Scientist: What is the target, and where does the binder sit?

Colleague: It is a regulatory LuxR family protein from Bacillaceae, or possibly one domain of it. The site is a helical surface mixing hydrophobic, polar and charged side chains. The structures and outcomes here are all computed predictions, not measurements.

Scientist: The target sequence is: MTVTATKFNKHQIYGILKNYHWMVKEIQRIDHYLSETDFRGAAQYGIEATLPKAQGVVGKALENEVIRRVNKSKRLQKYIEEVNFINERIPSITDEKEKVVLDCLLDGMSLTGISKHMGISRMQITTIRDDVVDKLARD

The starting minibinder, with 63 residues in three helices, is: SEREEIEAAMNPSQRHNYRTVRGLRELNALLDEAARLGPGNVSPELRERIARVLRQLLELRAE

In silico complex, binder last:
Amino acid sequence: MTVTATKFNKHQIYGILKNYHWMVKEIQRIDHYLSETDFRGAAQYGIEATLPKAQGVVGKALENEVIRRVNKSKRLQKYIEEVNFINERIPSITDEKEKVVLDCLLDGMSLTGISKHMGISRMQITTIRDDVVDKLARD
Amino acid sequence: SEREEIEAAMNPSQRHNYRTVRGLRELNALLDEAARLGPGNVSPELRERIARVLRQLLELRAE
Repeated sequence: MTVTATKFNKHQIYGILKNYHWMVKEIQRIDHYLSETDFRGAAQYGIEATLPKAQGVVGKALENEVIRRVNKSKRLQKYIEEVNFINERIPSITDEKEKVVLDCLLDGMSLTGISKHMGISRMQITTIRDDVVDKLARD
Repeated sequence: SEREEIEAAMNPSQRHNYRTVRGLRELNALLDEAARLGPGNVSPELRERIARVLRQLLELRAE
């Protein structure tokens, strides 16, 4: 089995942080759609919360529909991998100011907004963000 | 555990997002395996794992 080790360079990480809030909202919007569709499909075929047992054509049709819907969105898979990359590395940010700046970035705040929120110059916020990116880029 | 350390560093909104994204990554991997096998070749064990992850995602949505 090949484990896909997704590694992003610093330029990509800056972009991921900028888009993180939006990507999370998009993941959640699509997740709600998939869950409703799976539930409605199961009810239509009289299936319990478990996926169909080997009940012939009906079970195969539902399975195919779920597979097709999830595999349809390569863009969604990209968002999931980028968001997951950041999420798994949040613990590596231990400095208190860096943690606050990261939280603000993940909430979709602009550098100017973070500067006003923390009462720290925009230049200092930029320096802190750069340090966070350096740390997120480490193995 | 690694998961517990990650969640401990998060606020509640981040934890909810983390759990959802982890579940979706697992679901994608399981559905990719099911797609490679093809309809009718998915074992009962794989079907149950998929169902379990779907239930977990639904439970997270209810929170």

What happens when binder Ala9 goes to Gly and Ala51 to Glu?

Colleague: The mutant ranks lower than the parent, meaning the best design so far, which only a higher-ranking mutant replaces. Ala9 in helix 1 rests on target Pro91, while Ala51 in helix 3 grazes target Thr50 and Leu51. The mutant cannot be placed reliably, and either mutation could be responsible.

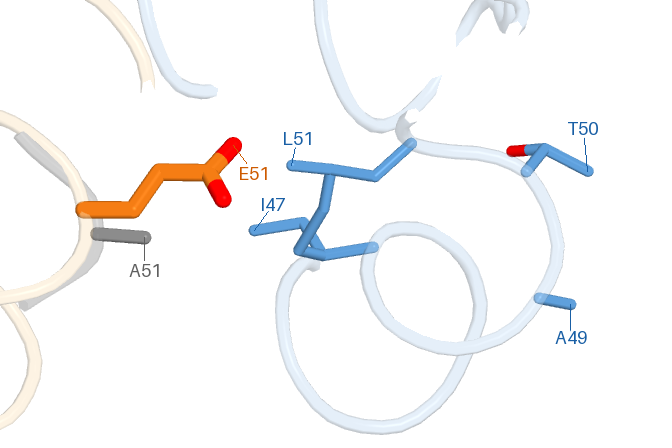
Ala51 to Glu is shown with the old side chain gray, the new one orange, and target Ile47, Ala49, Thr50 and Leu51 blue. These views use one predicted model apiece and draw its polar contacts as dashes; the discussion ignores those that don't recur across predictions.

Scientist: And Asn17 to Gly with Arg61 to Phe?

Colleague: A large predicted loss. Asn17 in helix 2 hydrogen-bonds to target Tyr20 and touches Val24; Arg61 in helix 3 lies against target Ser35. Glycine cannot make that side-chain bond, which may help explain why no convincing complex emerges.

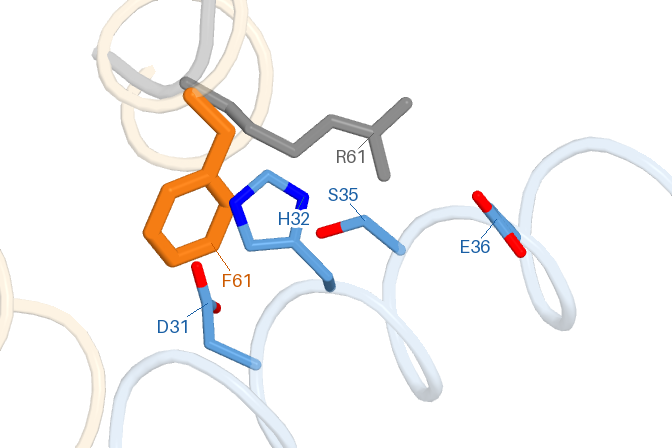
Arg61 to Phe is overlaid on the parent's pose beside target Asp31, His32 and Ser35.

Scientist: What about Leu31 to Val with Arg61 to Pro?

Colleague: The pair is predicted to be harmful, and the binder's placement becomes uncertain. Leu31 in helix 2 only brushes target Val66, Ile67 and Asn71. Proline might disturb helix 3 near target Ser35, but its effect isn't isolated.

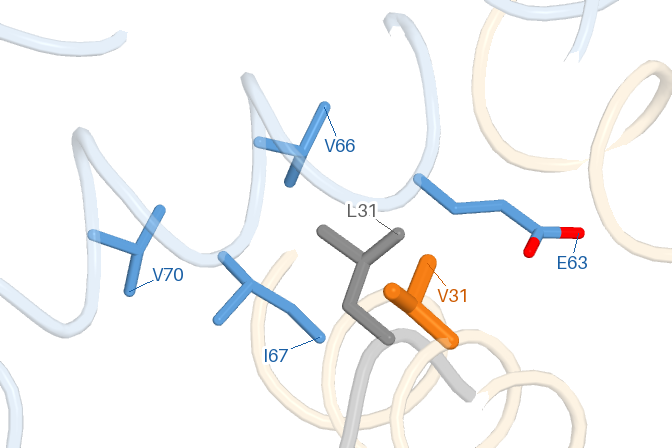
Leu31 to Val appears with target Val66, Ile67 and Val70.

Scientist: Val21 to Trp?

Colleague: It ranks far lower. Val21 in helix 2 fits against target Ile27 and Asn84. Tryptophan is probably too bulky there, and the mutant has no dependable pose.

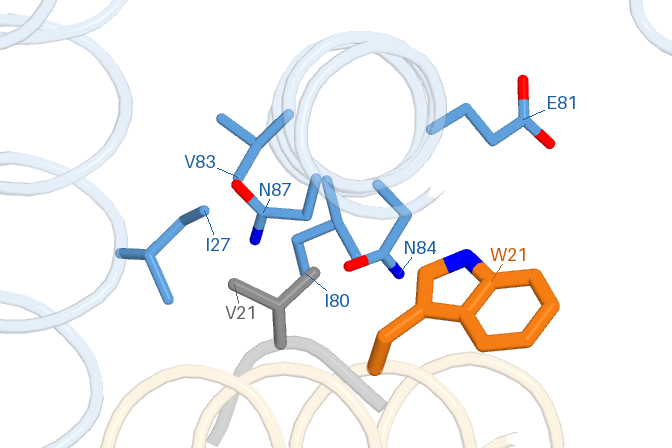
Val21 to Trp is drawn among target Ile27, Ile80, Val83 and Asn84.

Scientist: How does Ile6 to Leu with Met10 to Ser fare?

Colleague: It is predicted to impair binding severely. Ile6 in helix 1 meets target Glu88 and Pro91, and Met10 in the following loop covers target Asn87 and Ile90. Reshaping one and shrinking the other may undo this packing, though the new contacts are unresolved.

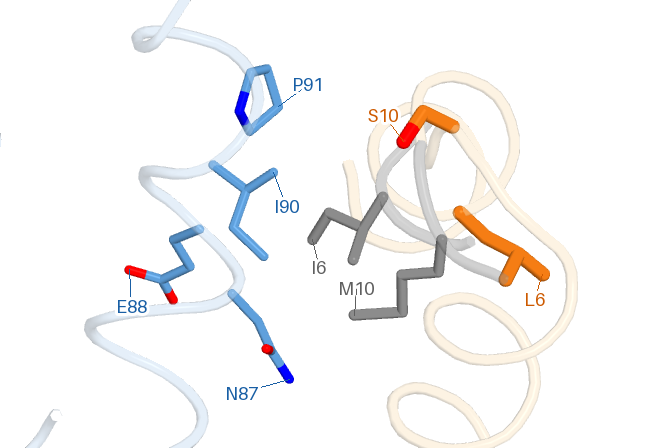
Ile6 to Leu and Met10 to Ser appear with target Asn87, Glu88, Ile90 and Pro91.

Scientist: And Arg25 to Ile?

Colleague: A large predicted gain, making this the parent. Arg25 in helix 2 lies along target Ile80, Glu81 and Asn84, forming a salt bridge with Glu81. Isoleucine gives up the bridge and packs against target Val3, Ile80 and Asn84, suggesting that a compact hydrophobic group suits this patch. The binder also shifts, and its Arg61 gains a hydrogen bond to the backbone of target Asp31.

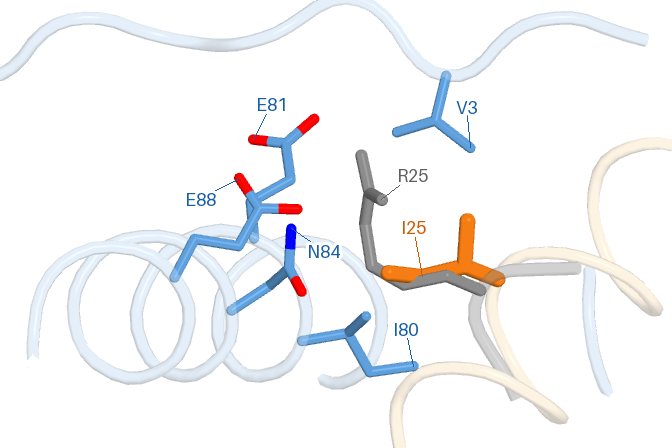
Arg25 to Ile is shown with target Val3, Ile80, Glu81 and Asn84.

Scientist: Asn17 to His with Ala51 to Val?

Colleague: That mutant ranks much lower and lacks a reliable pose. In this parent, Asn17 touches target Val24 and hydrogen-bonds to Gln28, while binder Ala51 has no lasting contact. Histidine's ring may fit poorly, though valine could also weaken its helix.

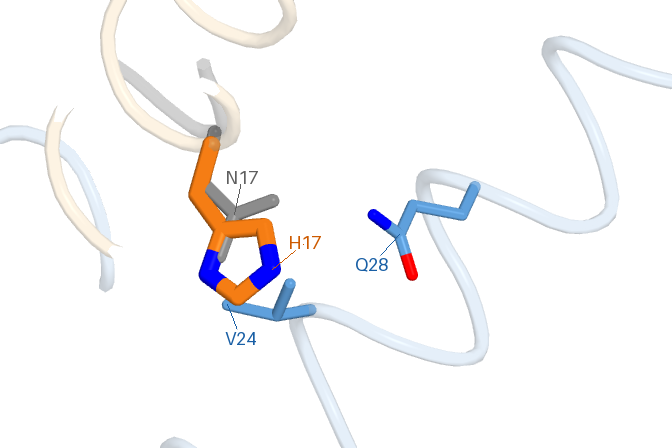
Asn17 to His appears beside target Val24 and Gln28.

Scientist: What does Ala29 to Phe do?

Colleague: It is predicted to be harmful. Ala29 in helix 2 grazes target Met1, and phenylalanine finds no steady partner. Binder Arg61 loses its hydrogen bond and salt bridge to target Asp31, a distant effect the local contacts don't explain.

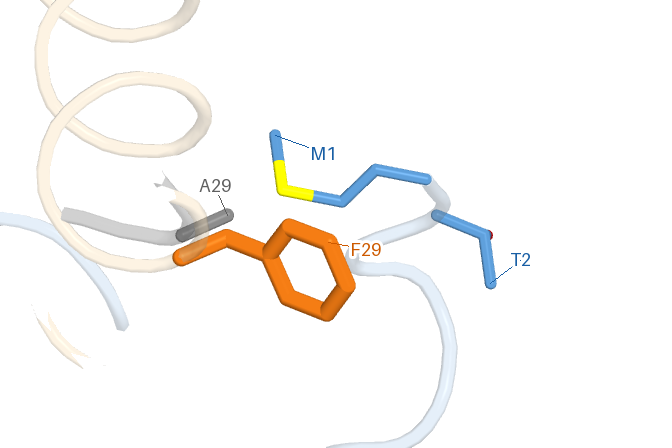
Ala29 to Phe is drawn with target Met1 and Thr2.

Scientist: Asp32 to Leu with Arg61 to Phe?

Colleague: A predicted loss. Binder position 32 in helix 2 skims target Asn71 either way. Phe61 still touches target Asp31, but lacks arginine's hydrogen bond and salt bridge to it, and its contact with target His32. Those losses plausibly contribute.

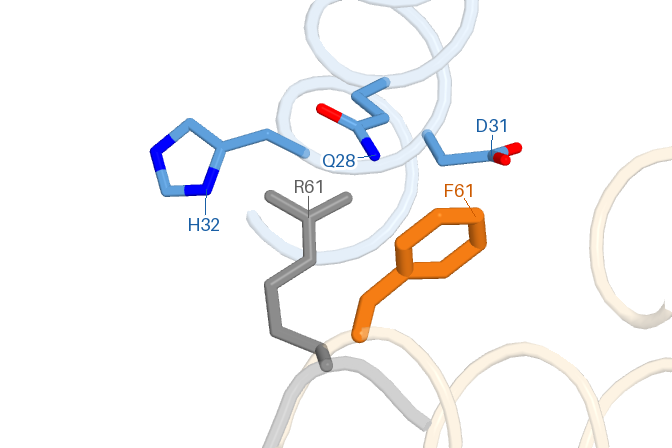
Arg61 to Phe appears with target Gln28, Asp31 and His32.

Scientist: And Asn17 to Leu?

Colleague: It is predicted to impair binding greatly, leaving no trustworthy pose. Leucine is close to asparagine in size but cannot hydrogen-bond to target Gln28, so polarity seems to matter here.

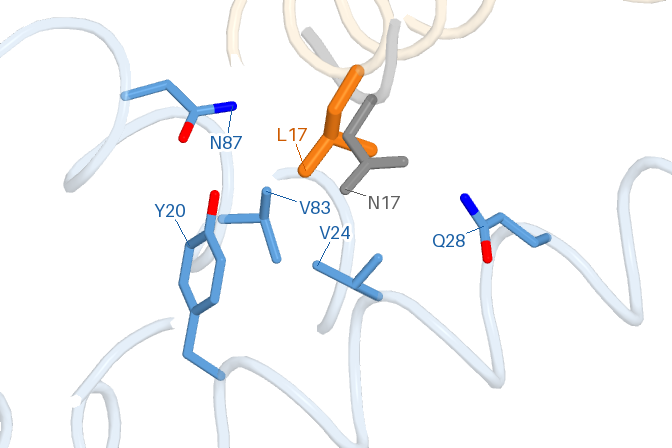
Asn17 to Leu is shown among target Tyr20, Val24 and Gln28.

Scientist: What about Glu5 to Arg with Arg22 to Gln?

Colleague: The pair is predicted to be helpful, and both carry forward. In helix 1, Arg5 settles against target Pro91, which Glu5 only brushes. In helix 2, Gln22 trades arginine's salt bridge with target Glu88 for light contact with Asn84 and Glu88. The added packing may outweigh the bridge, but neither mutation can be credited alone.

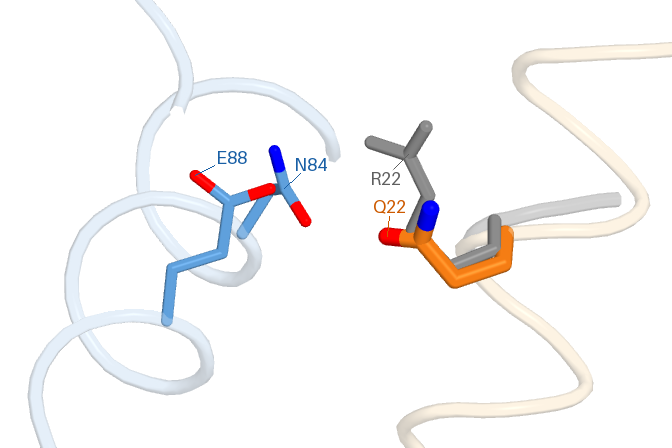
Arg22 to Gln is drawn beside target Asn84 and Glu88.

Scientist: Tyr18 to His with Arg61 to Ser?

Colleague: This ranks higher and becomes the parent. His18 in helix 2 keeps tyrosine's packing against target Asn87 and adds a hydrogen bond. Arg61 touches target His32 and bonds to Ser35, but lies near the like-charged target Arg40; serine avoids that repulsion and rests on target Asp31 and His32. As the binder shifts, its Asn17 bonds to target Asn87, and its Thr20 and Val21 meet target Asp31 and Ile27 respectively. Either mutation could drive the gain.

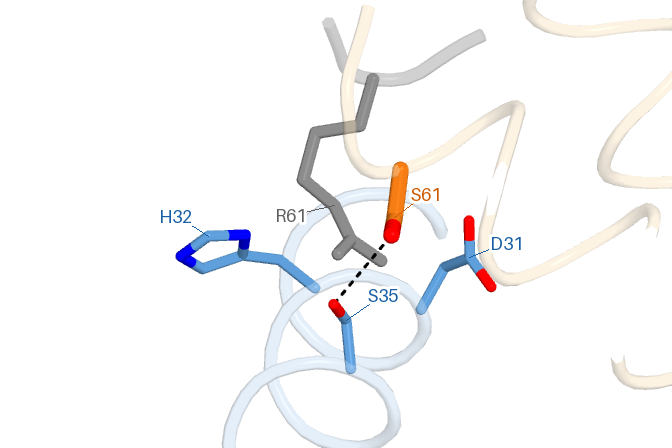
Arg61 to Ser appears with target Asp31, His32 and Ser35.

Scientist: How about Gln14 to Met with Asp32 to Phe?

Colleague: A large predicted loss. Gln14 in helix 2 hydrogen-bonds to target Asp103, whereas methionine leans on target Ile90. Phe32 reaches target Met1, where aspartate has no steady contact. The binder moves, and its Leu57 leaves target Asp31. The new hydrophobic contacts apparently fail to compensate.

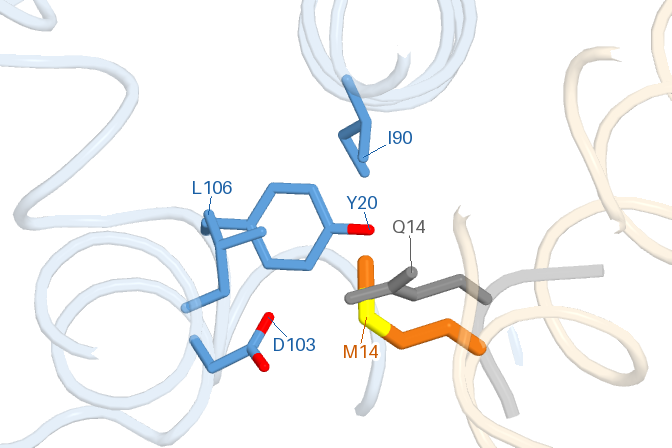
Gln14 to Met is shown with target Tyr20, Ile90, Asp103 and Leu106.

Scientist: Leu58 to Arg?

Colleague: It is predicted to be harmless, ranking about level, so the parent stays. Both side chains reach target Ser35 from helix 3, and arginine adds a hydrogen bond to its backbone. A shift separates binder Leu57 from target Asp31, perhaps cancelling the benefit.

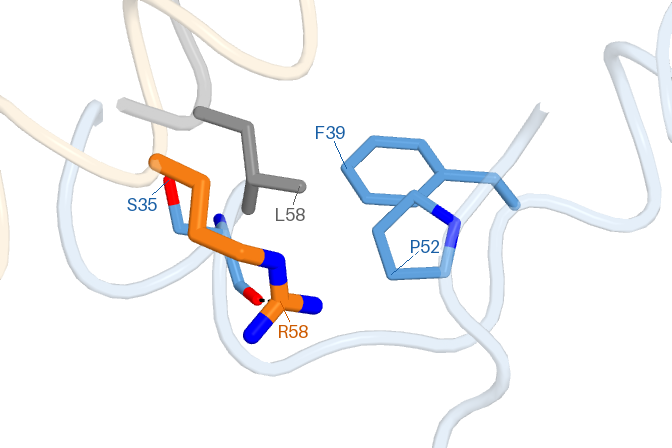
Leu58 to Arg appears near target Ser35, Phe39 and Pro52.

Scientist: And Ile25 to Asn?

Colleague: It ranks far lower. Isoleucine's packing against target Ile80 and Asn84 dwindles to a faint touch on Ile80. In the altered pose, binder Leu54 meets target Phe39, but binder Asn17 loses its bond to target Asn87. This supports a need for hydrophobic packing at position 25.

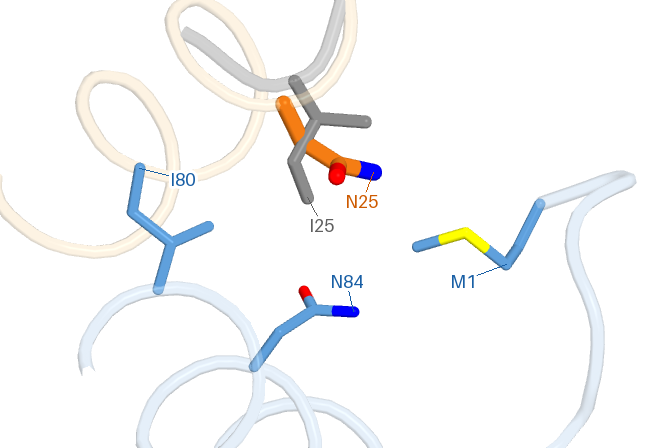
Ile25 to Asn is drawn with target Met1, Ile80 and Asn84.

Scientist: What does Asn17 to Leu do in this parent?

Colleague: It is predicted to be very harmful. Leucine contacts target Tyr20, Val24 and Val83 but forfeits the hydrogen bonds to Tyr20 and Asn87. The binder repositions, its His18 leaving target Asn87 and its Val21 leaving target Ile27. Asparagine's bonds may hold its neighbours in place.

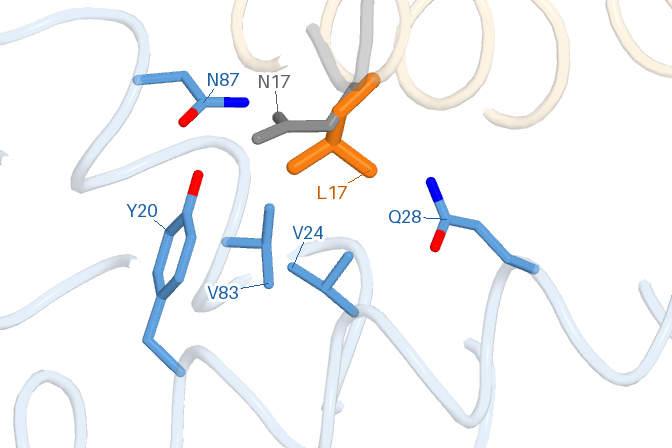
Asn17 to Leu appears among target Tyr20, Val24, Val83 and Asn87.

Scientist: Asn17 to Met with Leu24 to Val?

Colleague: The predicted loss is large. Methionine lies against target Tyr20, Val24, Val83 and Asn87 without asparagine's hydrogen bonds. In helix 2, the new valine keeps leucine's contact with target Ile80 and adds Leu76. A shift brings binder Ala9 onto target Ile90, but parts binder Ile6, His18 and Thr20 from target Pro91, Asn87 and Asp31 respectively. Both mutations may contribute.

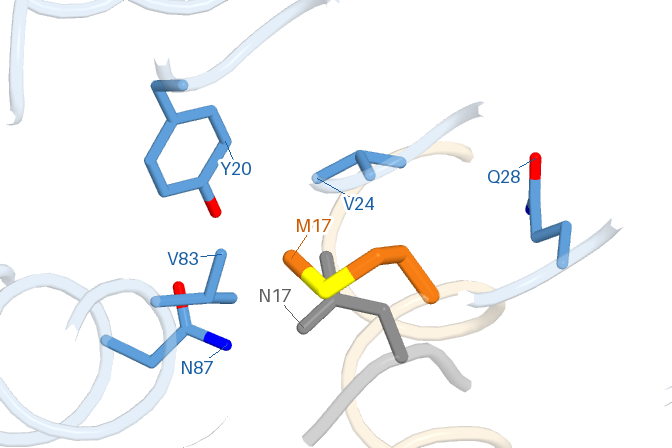
Asn17 to Met is shown with target Tyr20, Val24, Val83 and Asn87.

Scientist: And Leu24 to Ile?

Colleague: It ranks lower. Both residues touch target Ile80, but the pose changes, taking binder Val21 off target Val83 and binder Leu57 off target Asp31. Branching nearer the backbone may seat the helix less well.

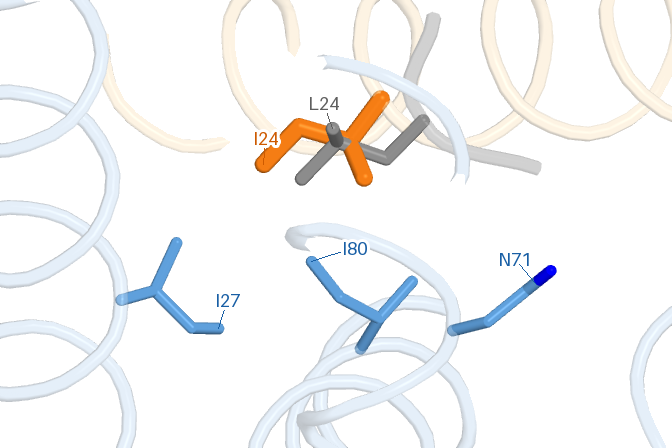
Leu24 to Ile is drawn with target Ile27, Asn71 and Ile80.

Scientist: What about Val21 to Gln?

Colleague: It is predicted to impair binding sharply. Valine nestles among target Ile27, Val83 and Asn84. A longer, polar side chain probably suits that largely hydrophobic spot poorly, and the mutant finds no clear placement.

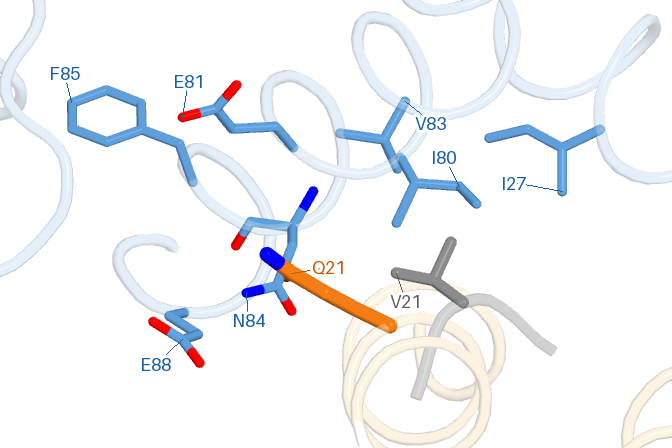
Val21 to Gln is overlaid on the parent's pose among target Ile27, Val83 and Asn84.

Scientist: Which design is best overall?

Colleague: The one combining Glu5 to Arg, Tyr18 to His, Arg22 to Gln, Arg25 to Ile and Arg61 to Ser. It ranks far higher than the start, with a confidently predicted interface. Its sequence is: SERERIEAAMNPSQRHNHRTVQGLIELNALLDEAARLGPGNVSPELRERIARVLRQLLELSAE

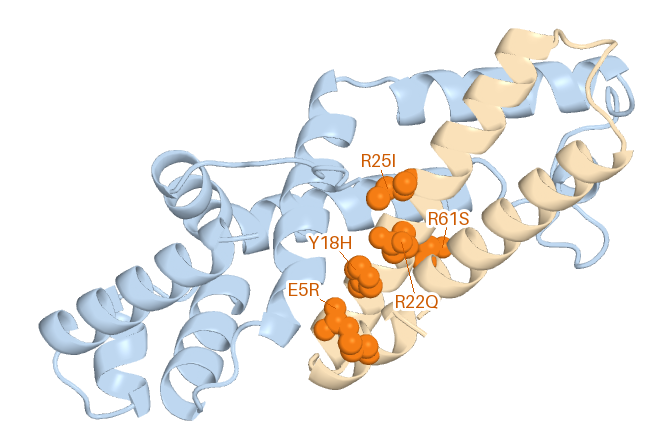
The whole complex shows the target pale blue and the binder pale orange, with side chains that differ from the start as orange spheres.

Scientist: So what does this target want from a binder?

Colleague: The predictions favor an interface built on helix 2, with closely fitted hydrophobic side chains: small Val21 against target Ile27 and Val83, and Leu24 and Ile25 against target Ile80. Beside these they favor hydrogen-bonding groups: Gln14 to target Asp103, Asn17 to target Tyr20 and Asn87, His18 to target Asn87, and Gln22 to target Asn84. Of that polar set, only Asn17 is tested alone.

At the edges, binder Ile6, Ala9 and Met10 cover the area around target Ile90 and Pro91, and binder Leu31 and Leu54 meet target Ile67. Binder Thr20, Leu57, Leu58 and Ser61 line the stretch from target Asp31 to Ser35, with arginine tolerated at 58.

The predictions disfavor bulky or long polar residues at binder position 21, isoleucine at 24, polar residues at 25, and trading Asn17's hydrogen bonds for hydrophobic contact.